Changing a minibinder against a bacterial glutathione peroxidase

The target is a bacterial glutathione peroxidase, from a family of enzymes that reduce peroxides. Its site consists of a largely hydrophobic helical stretch near the N-terminus and several neighboring loops.

Target sequence: MTLRQKLIIFAYPLLHKFSQCVGNNSFLQSNIMAPESFYQLQATLNNEQVLDFSALKGKKVLIVNTASDCGYTPQYKGLQALHEKFKNSLTIIGFPSNEFGEQEKGSDAEIEHFCFVNYGVNFPLAKKSGVKKSTEQSKVYQWLTQEQKNGWNSKAPDWNFCKYLIDENGNLTHFFPSPVDPMDKELLEKL

The binder has 64 residues and forms two helices joined by an acidic loop.

Starting sequence: NRYEIFEEMMRAFHNAFEDFMEQENRENGIDFDDEEDDIDEELMRRFQQFLMRFFRDFAEFMRQ

Modelled complex:
Amino acid sequence: MTLRQKLIIFAYPLLHKFSQCVGNNSFLQSNIMAPESFYQLQATLNNEQVLDFSALKGKKVLIVNTASDCGYTPQYKGLQALHEKFKNSLTIIGFPSNEFGEQEKGSDAEIEHFCFVNYGVNFPLAKKSGVKKSTEQSKVYQWLTQEQKNGWNSKAPDWNFCKYLIDENGNLTHFFPSPVDPMDKELLEKL
Amino acid sequence: NRYEIFEEMMRAFHNAFEDFMEQENRENGIDFDDEEDDIDEELMRRFQQFLMRFFRDFAEFMRQ
């Protein structure tokens, strides 16, 4: 971990607490059955294994686009805490992306090492991929961001650490923007 | 709303922090991309002073 990253880790809780004093975060939500099955999706993990999403049936899924060198990167701590607290009812999947400010330049192996050593992350991480709306957008993020696939949502990530919540039946129910910390009441209450 | 305010604060923090790091590199030779250095006490004191100024300035900006 660089000196820059260590200072960001120190500052993040202060920045987050300050923002709590000036207002509330907002999020998007819906109760629509997805026209295309979430469980037909797959993701290649950073260890080269393929995660078949049919194995996720019966659990909530939280999908987060991530970066190692972002002001929001300290959110990994909260994501790991959720992973531990809700292990029997929630699957968290991180999707590293270099598309926002080039803040994820490392190889898949370097990203996995950083997350484990510095934040104790042991929830699944995908291989680095595209999350923005583009020809390079992954199939998972095409489903998350195309209304005709998920039933309601067209909102794509506009920065690192945007979060998508899928219910136990494979329906997209929430979008949480970057400033919503994983341990914020707004997100916790939905798990 | 607060999520817009937090996003504005994080962007402002990023810019101010870049300026802080550039000044520290210029004045004290600190390489913020070094992975093996611990934060020394004087750097931490200067960073805390930077944070206090940042929060003061941002709070003032929000009152406009």

Every structure and every judgment of binding here comes from computation, not experiment. Each trial alters the best design so far, called the incumbent, and the changed residues always belong to the binder.

Trial 1 makes Glu7Ser and Phe55Met. Glu7, in the first helix, rests on target Pro179 near the like-charged Asp158, while Phe55, in the second, covers target Leu14, Leu15 and Phe18. Predicted binding is about the same, so the starting design stays. Ser7 only grazes the target, and Met55 keeps Leu15 and Phe18 but loses Leu14. Relief of repulsion may offset lost packing, or neither may matter much.

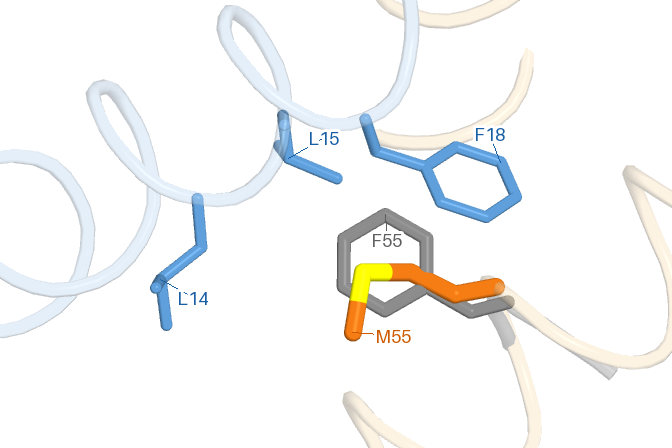
Phe55Met beside target Leu14, Leu15 and Phe18, with the old side chain gray, the new one orange and target residues blue. These views use one predicted model apiece and draw its polar contacts as dashes; a bond that most other predictions lack is treated as absent in the text.

Trial 2 pairs Phe54Asp with Phe55Val. Both rings touch target Leu15, and Phe55 also reaches Leu14 and Phe18. The variant is predicted to bind far more weakly and is dropped. It cannot be placed reliably on the target, so its contacts are unknown. A charge beside a hydrophobic surface and a smaller side chain next to it could both be costly.

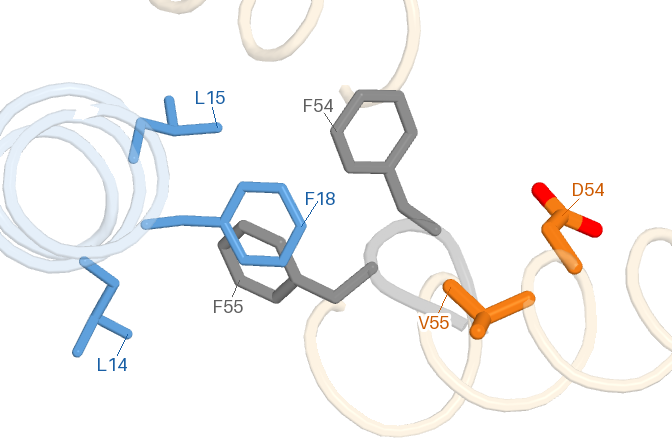
Phe55Val and Phe54Asp laid onto the earlier design's pose, with target Leu14, Leu15 and Phe18.

Trial 3 makes Asp34Asn and Glu35Asp in the loop. Asp34 forms a backbone hydrogen bond with target Leu3, and Glu35 lies against target Met1 and Thr2. Predicted binding hardly moves, and the incumbent stands. Asp35 retains Thr2, and Asn34 keeps the hydrogen bond, as one might expect of a contact that does not use the side chain.

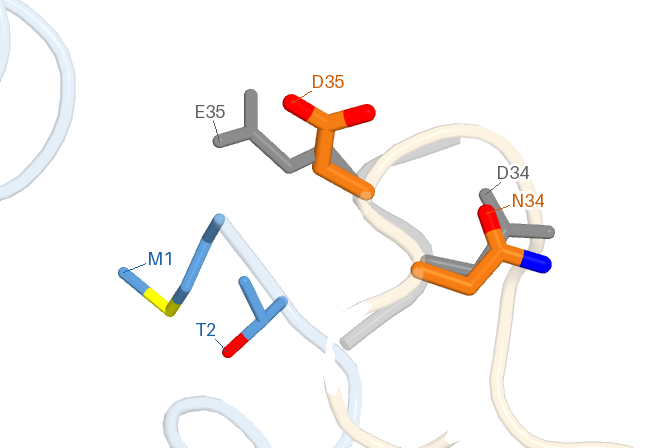
Asp34Asn and Glu35Asp with target Met1 and Thr2.

Trial 4 combines Met9Leu, Gln48Val and Met62Leu. In the first helix, Met9 touches target Leu15, Phe18 and Ser19. In the second, Gln48 meets target Phe10 and Met62 has no consistent partner. The set is predicted to improve binding and becomes the incumbent. Leu9 holds Leu15 and Phe18, Val48 stays on Phe10, and Leu62 brushes target Phe18 and Val22. Branched nonpolar side chains plausibly suit this greasy helix, though no single change can take the credit.

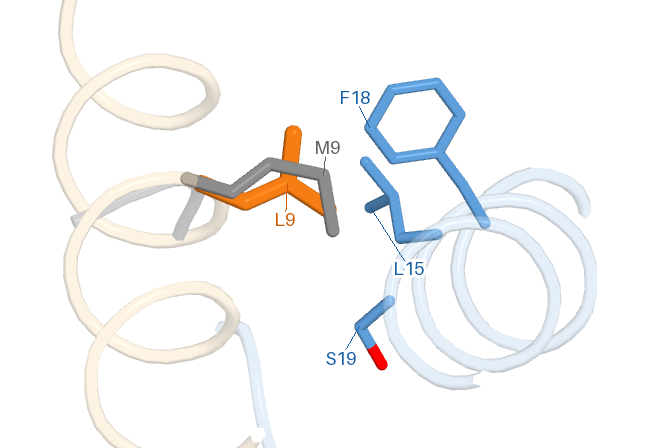
Met9Leu with target Leu15, Phe18 and Ser19.

Trial 5 makes Arg2Lys, Asp37Glu and Phe55Met. Arg2, at the start of the first helix, lies against target Gly23 and Asn24, the backbone of loop residue Asp37 bonds to target Lys6, and Phe55 covers target Leu14, Leu15 and Phe18. Predicted binding is weaker, and the changes are discarded. Lys2 gains hydrogen bonds and a salt bridge to target Glu186, and Glu37 adds target Leu3. However, Met55 loses Leu14, and binder Leu51 and Phe58 leave target Phe10 and Phe18, respectively. The lost packing may outweigh the polar gains.

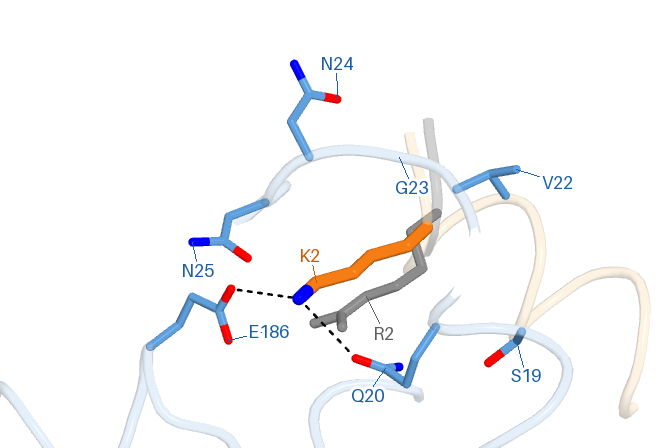
Arg2Lys with nearby target residues, including Gln20, Val22, Gly23, Asn24 and Glu186.

Trial 6 makes Arg2Asn alone, replacing the arginine beside target Gly23 and Asn24. This design is predicted to bind far more tightly and takes over as incumbent. Asn2 has no lasting contact in this model, but binder Glu7, Met10 and Arg11 now reach target Trp159, and Glu7 is no longer close to target Asp158. The benefit may come from a shift in how the helix sits, since the contacts of Asn2 do not explain it.

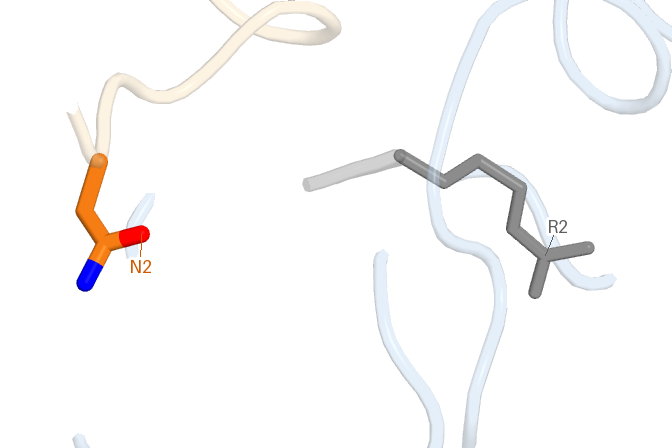
Arg2Asn, with the old binder laid onto the new pose and no target residue near enough to draw.

Trial 7 makes Phe6Gly and His14Glu in the first helix. Phe6 touches target Ser19, Gly23, Asn24 and Pro179, while His14 skims target Asp69 and Gln103. The pair is computed to be favorable and is carried forward. The Gly6 backbone hydrogen-bonds to target Tyr72, and Glu14 bonds to Gln103 and the backbone of target Gly71. These bonds may more than repay the lost ring and the return of Glu7 toward target Asp158, although the two changes cannot be separated.

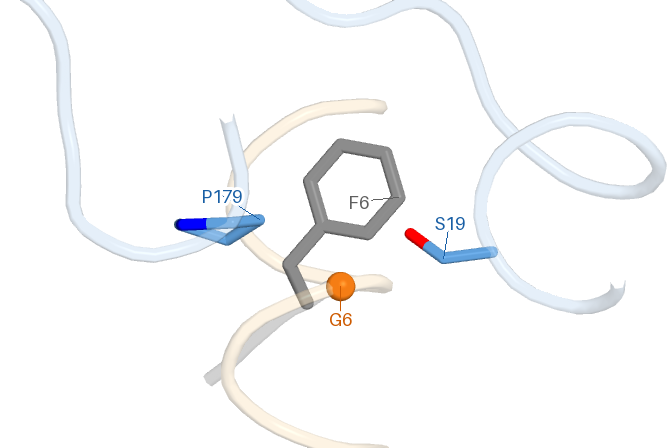
Phe6Gly with target Ser19 and Pro179, the old binder laid onto the new pose.

Trial 8 combines Asn2Lys, Glu7Leu and Phe32Pro. In the incumbent, Asn2 touches target Gly23 and Asn24, and Glu7 sits by target Pro179 and Asp158. Loop residue Phe32 leans on target Leu7 and makes backbone hydrogen bonds with target Leu3 and Arg4. Predicted binding is essentially unchanged, so nothing is kept. Lys2 touches Asn24, binder Leu7 finds target Trp159, and Pro32 preserves the backbone bonds. Lysine seems tolerable at position 2 here, which cautions against attributing the effect of Arg2Asn simply to removing a charge.

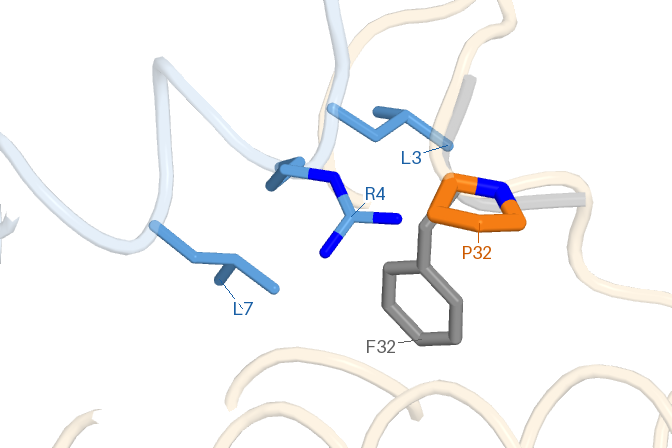
Phe32Pro with target Leu3, Arg4 and Leu7.

Trial 9 pairs Arg11Lys with Phe32Pro. Arg11, in the first helix, rests on target Trp159, and Phe32 meets target Leu3, Arg4 and Leu7. The prediction is level with the incumbent, which stays. Lys11 only just reaches Trp159, suggesting that close contact from this position is dispensable. Pro32 settles against Arg4, while binder Met21 trades Arg4 for Leu7.

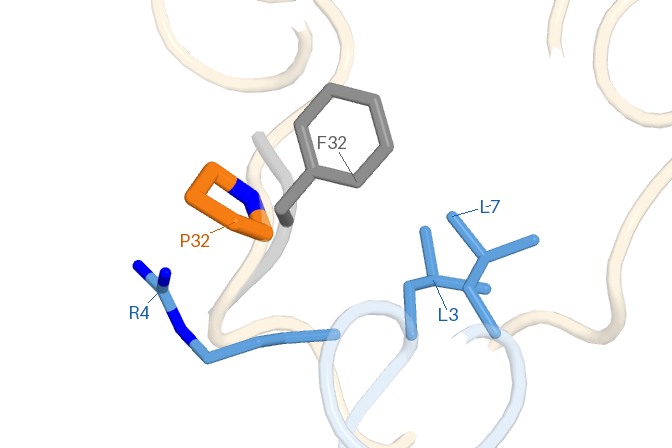
Phe32Pro beside target Leu3, Arg4 and Leu7.

Trial 10 makes just Asn2Lys and Glu7Leu, replacing the asparagine by target Gly23 and Asn24 and the glutamate by target Asp158 and Pro179. No clear difference in binding is predicted, and neither is adopted. Lys2 again keeps Asn24, and the new leucine meets target Trp159. Exchanging an apparent repulsion for a hydrophobic contact brings no net gain in this pairing, and the contacts do not show why.

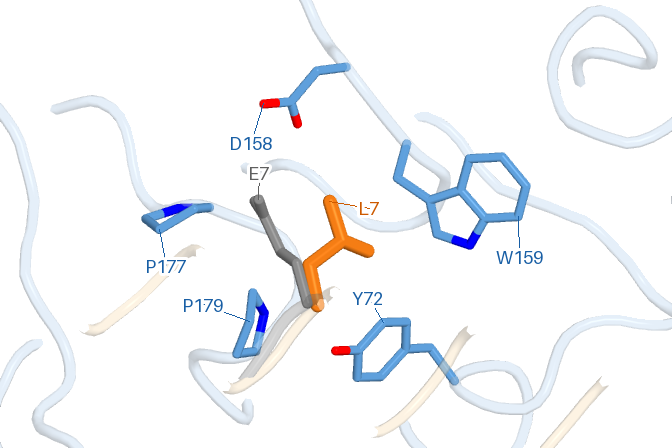
Glu7Leu with target Tyr72, Asp158, Trp159, Pro177 and Pro179.

Trial 11 makes Leu9Asp, where the leucine nestles against target Leu15, Phe18 and Ser19. The change is predicted to impair binding severely and is rejected. No dependable bound arrangement emerges. Methionine and leucine both fit here, so the likely cause is the cost of stripping water from a short, charged side chain against a mostly nonpolar patch.

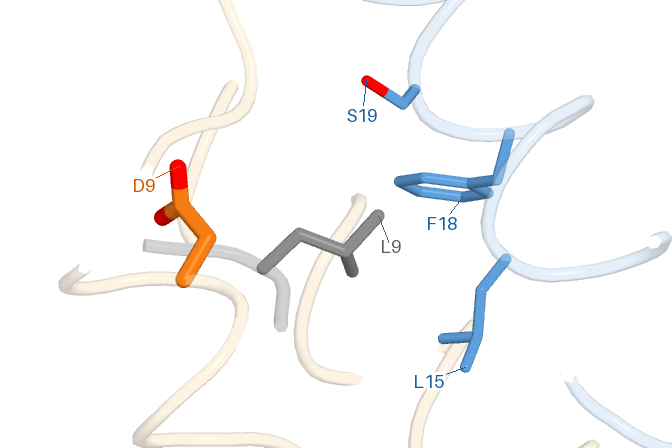
Leu9Asp laid onto the earlier design's pose, with target Leu15, Phe18 and Ser19.

Trial 12 alters the loop with Asp33Tyr, Asp38Pro and Ile39Met. Asp33 forms a salt bridge with target Arg4, Asp38 grazes target Leu3 and Lys6, and Ile39 touches target Lys6 and Leu7. Computed binding stays about level, leaving the incumbent in place. Tyr33 lies against Arg4, Pro38 has no regular partner, and Met39 adds Leu3. New packing may compensate for the salt bridges and backbone hydrogen bonds that disappear.

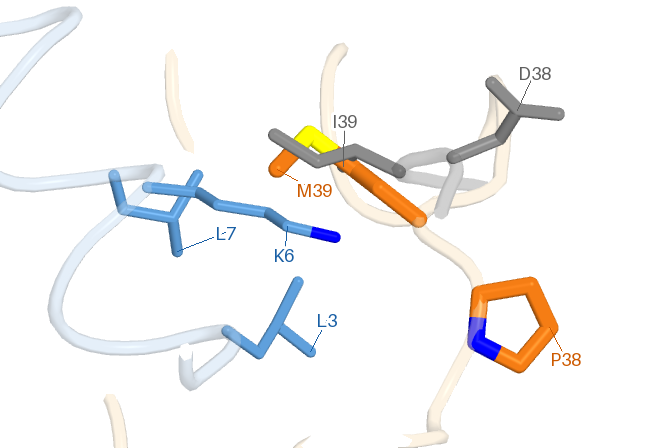
Ile39Met and Asp38Pro with target Leu3, Lys6 and Leu7.

Trial 13 makes Glu14Val and Phe55Val. Glu14 hydrogen-bonds to target Gly71 and Gln103, and Phe55 spans target Leu14, Leu15 and Phe18. The pair is computed to be unfavorable and is set aside. Val14 cannot form those side-chain bonds and loses touch with the target, while Val55 reaches only Phe18. Either loss, or both, could be responsible.

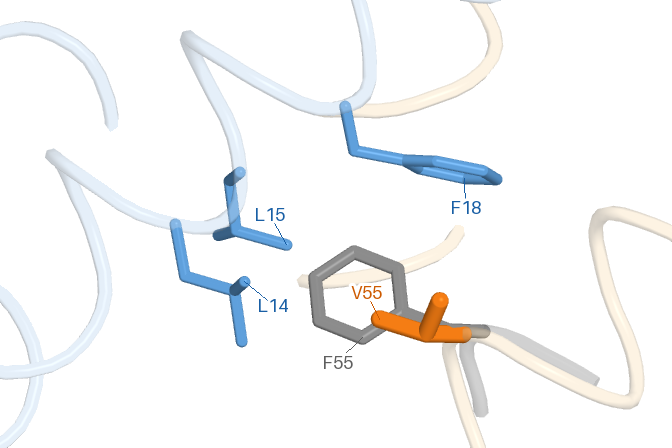
Phe55Val with target Leu14, Leu15 and Phe18.

Trial 14 combines Asp33Tyr and Asp37Glu. Asp33 pairs with target Arg4, and the Asp37 backbone bonds to target Lys6. The variant is predicted to bind about as tightly as the incumbent and does not replace it. Tyr33 rests on Arg4, and Glu37 keeps the backbone bond while adding target Leu3. Arg4 loses its salt bridges to binder positions 18 and 33, so these appear replaceable.

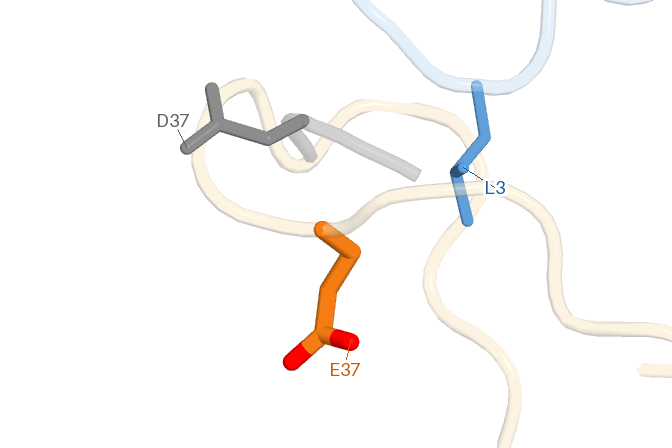
Asp37Glu with target Leu3, the old binder laid onto the new pose.

Trial 15 makes Phe32Pro alone, at the residue that touches target Leu7 and bonds to the backbone of target Leu3 and Arg4. The computed effect is neutral, and Phe32 stays. Proline maintains the backbone bonds while binder Met21 takes up the contact with Leu7, which probably makes the ring unnecessary.

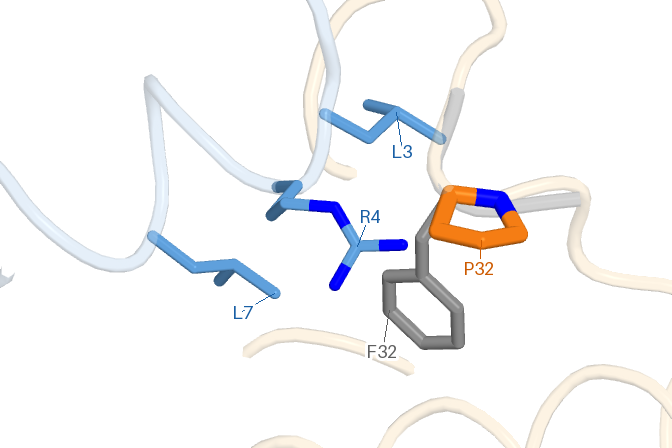
Phe32Pro shown with target Leu3, Arg4 and Leu7.

The best design overall is the one from trial 7, carrying Arg2Asn, Phe6Gly, Met9Leu, His14Glu, Gln48Val and Met62Leu. Its interface is modelled with confidence, and its predicted binding is far stronger than that of the starting design.

Final sequence: NNYEIGEELMRAFENAFEDFMEQENRENGIDFDDEEDDIDEELMRRFVQFLMRFFRDFAEFLRQ

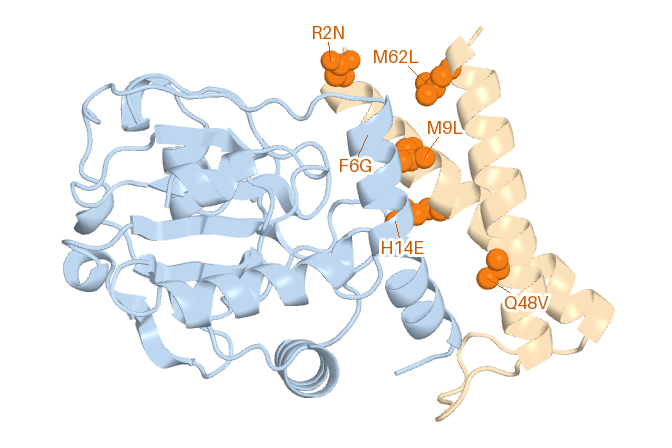
The final complex, with the target pale blue, the binder pale orange and side chains that differ from the start as orange spheres.

The predictions favor a binder that wraps the target's hydrophobic helix, from Leu7 to Val22, in nonpolar side chains. Binder Leu9, Met10, Phe13 and Phe17 supply these from the first helix, and Met44, Phe47, Val48, Leu51, Phe55, Phe58 and Leu62 from the second, although many were never varied. Toward the target's loops, the predictions favor asparagine over arginine at binder position 2, and Gly6 together with Glu14 for hydrogen bonds to target Tyr72, Gly71 and Gln103. The binder's loop holds target Leu3, Arg4 and Lys6 largely through its backbone and accepts varied side chains.

For strong predicted binding, avoid placing a charge against the hydrophobic helix, most clearly aspartate at position 9 and possibly at 54. Be wary also of shrinking Phe55 to valine, a change present only in combinations computed to be unfavorable.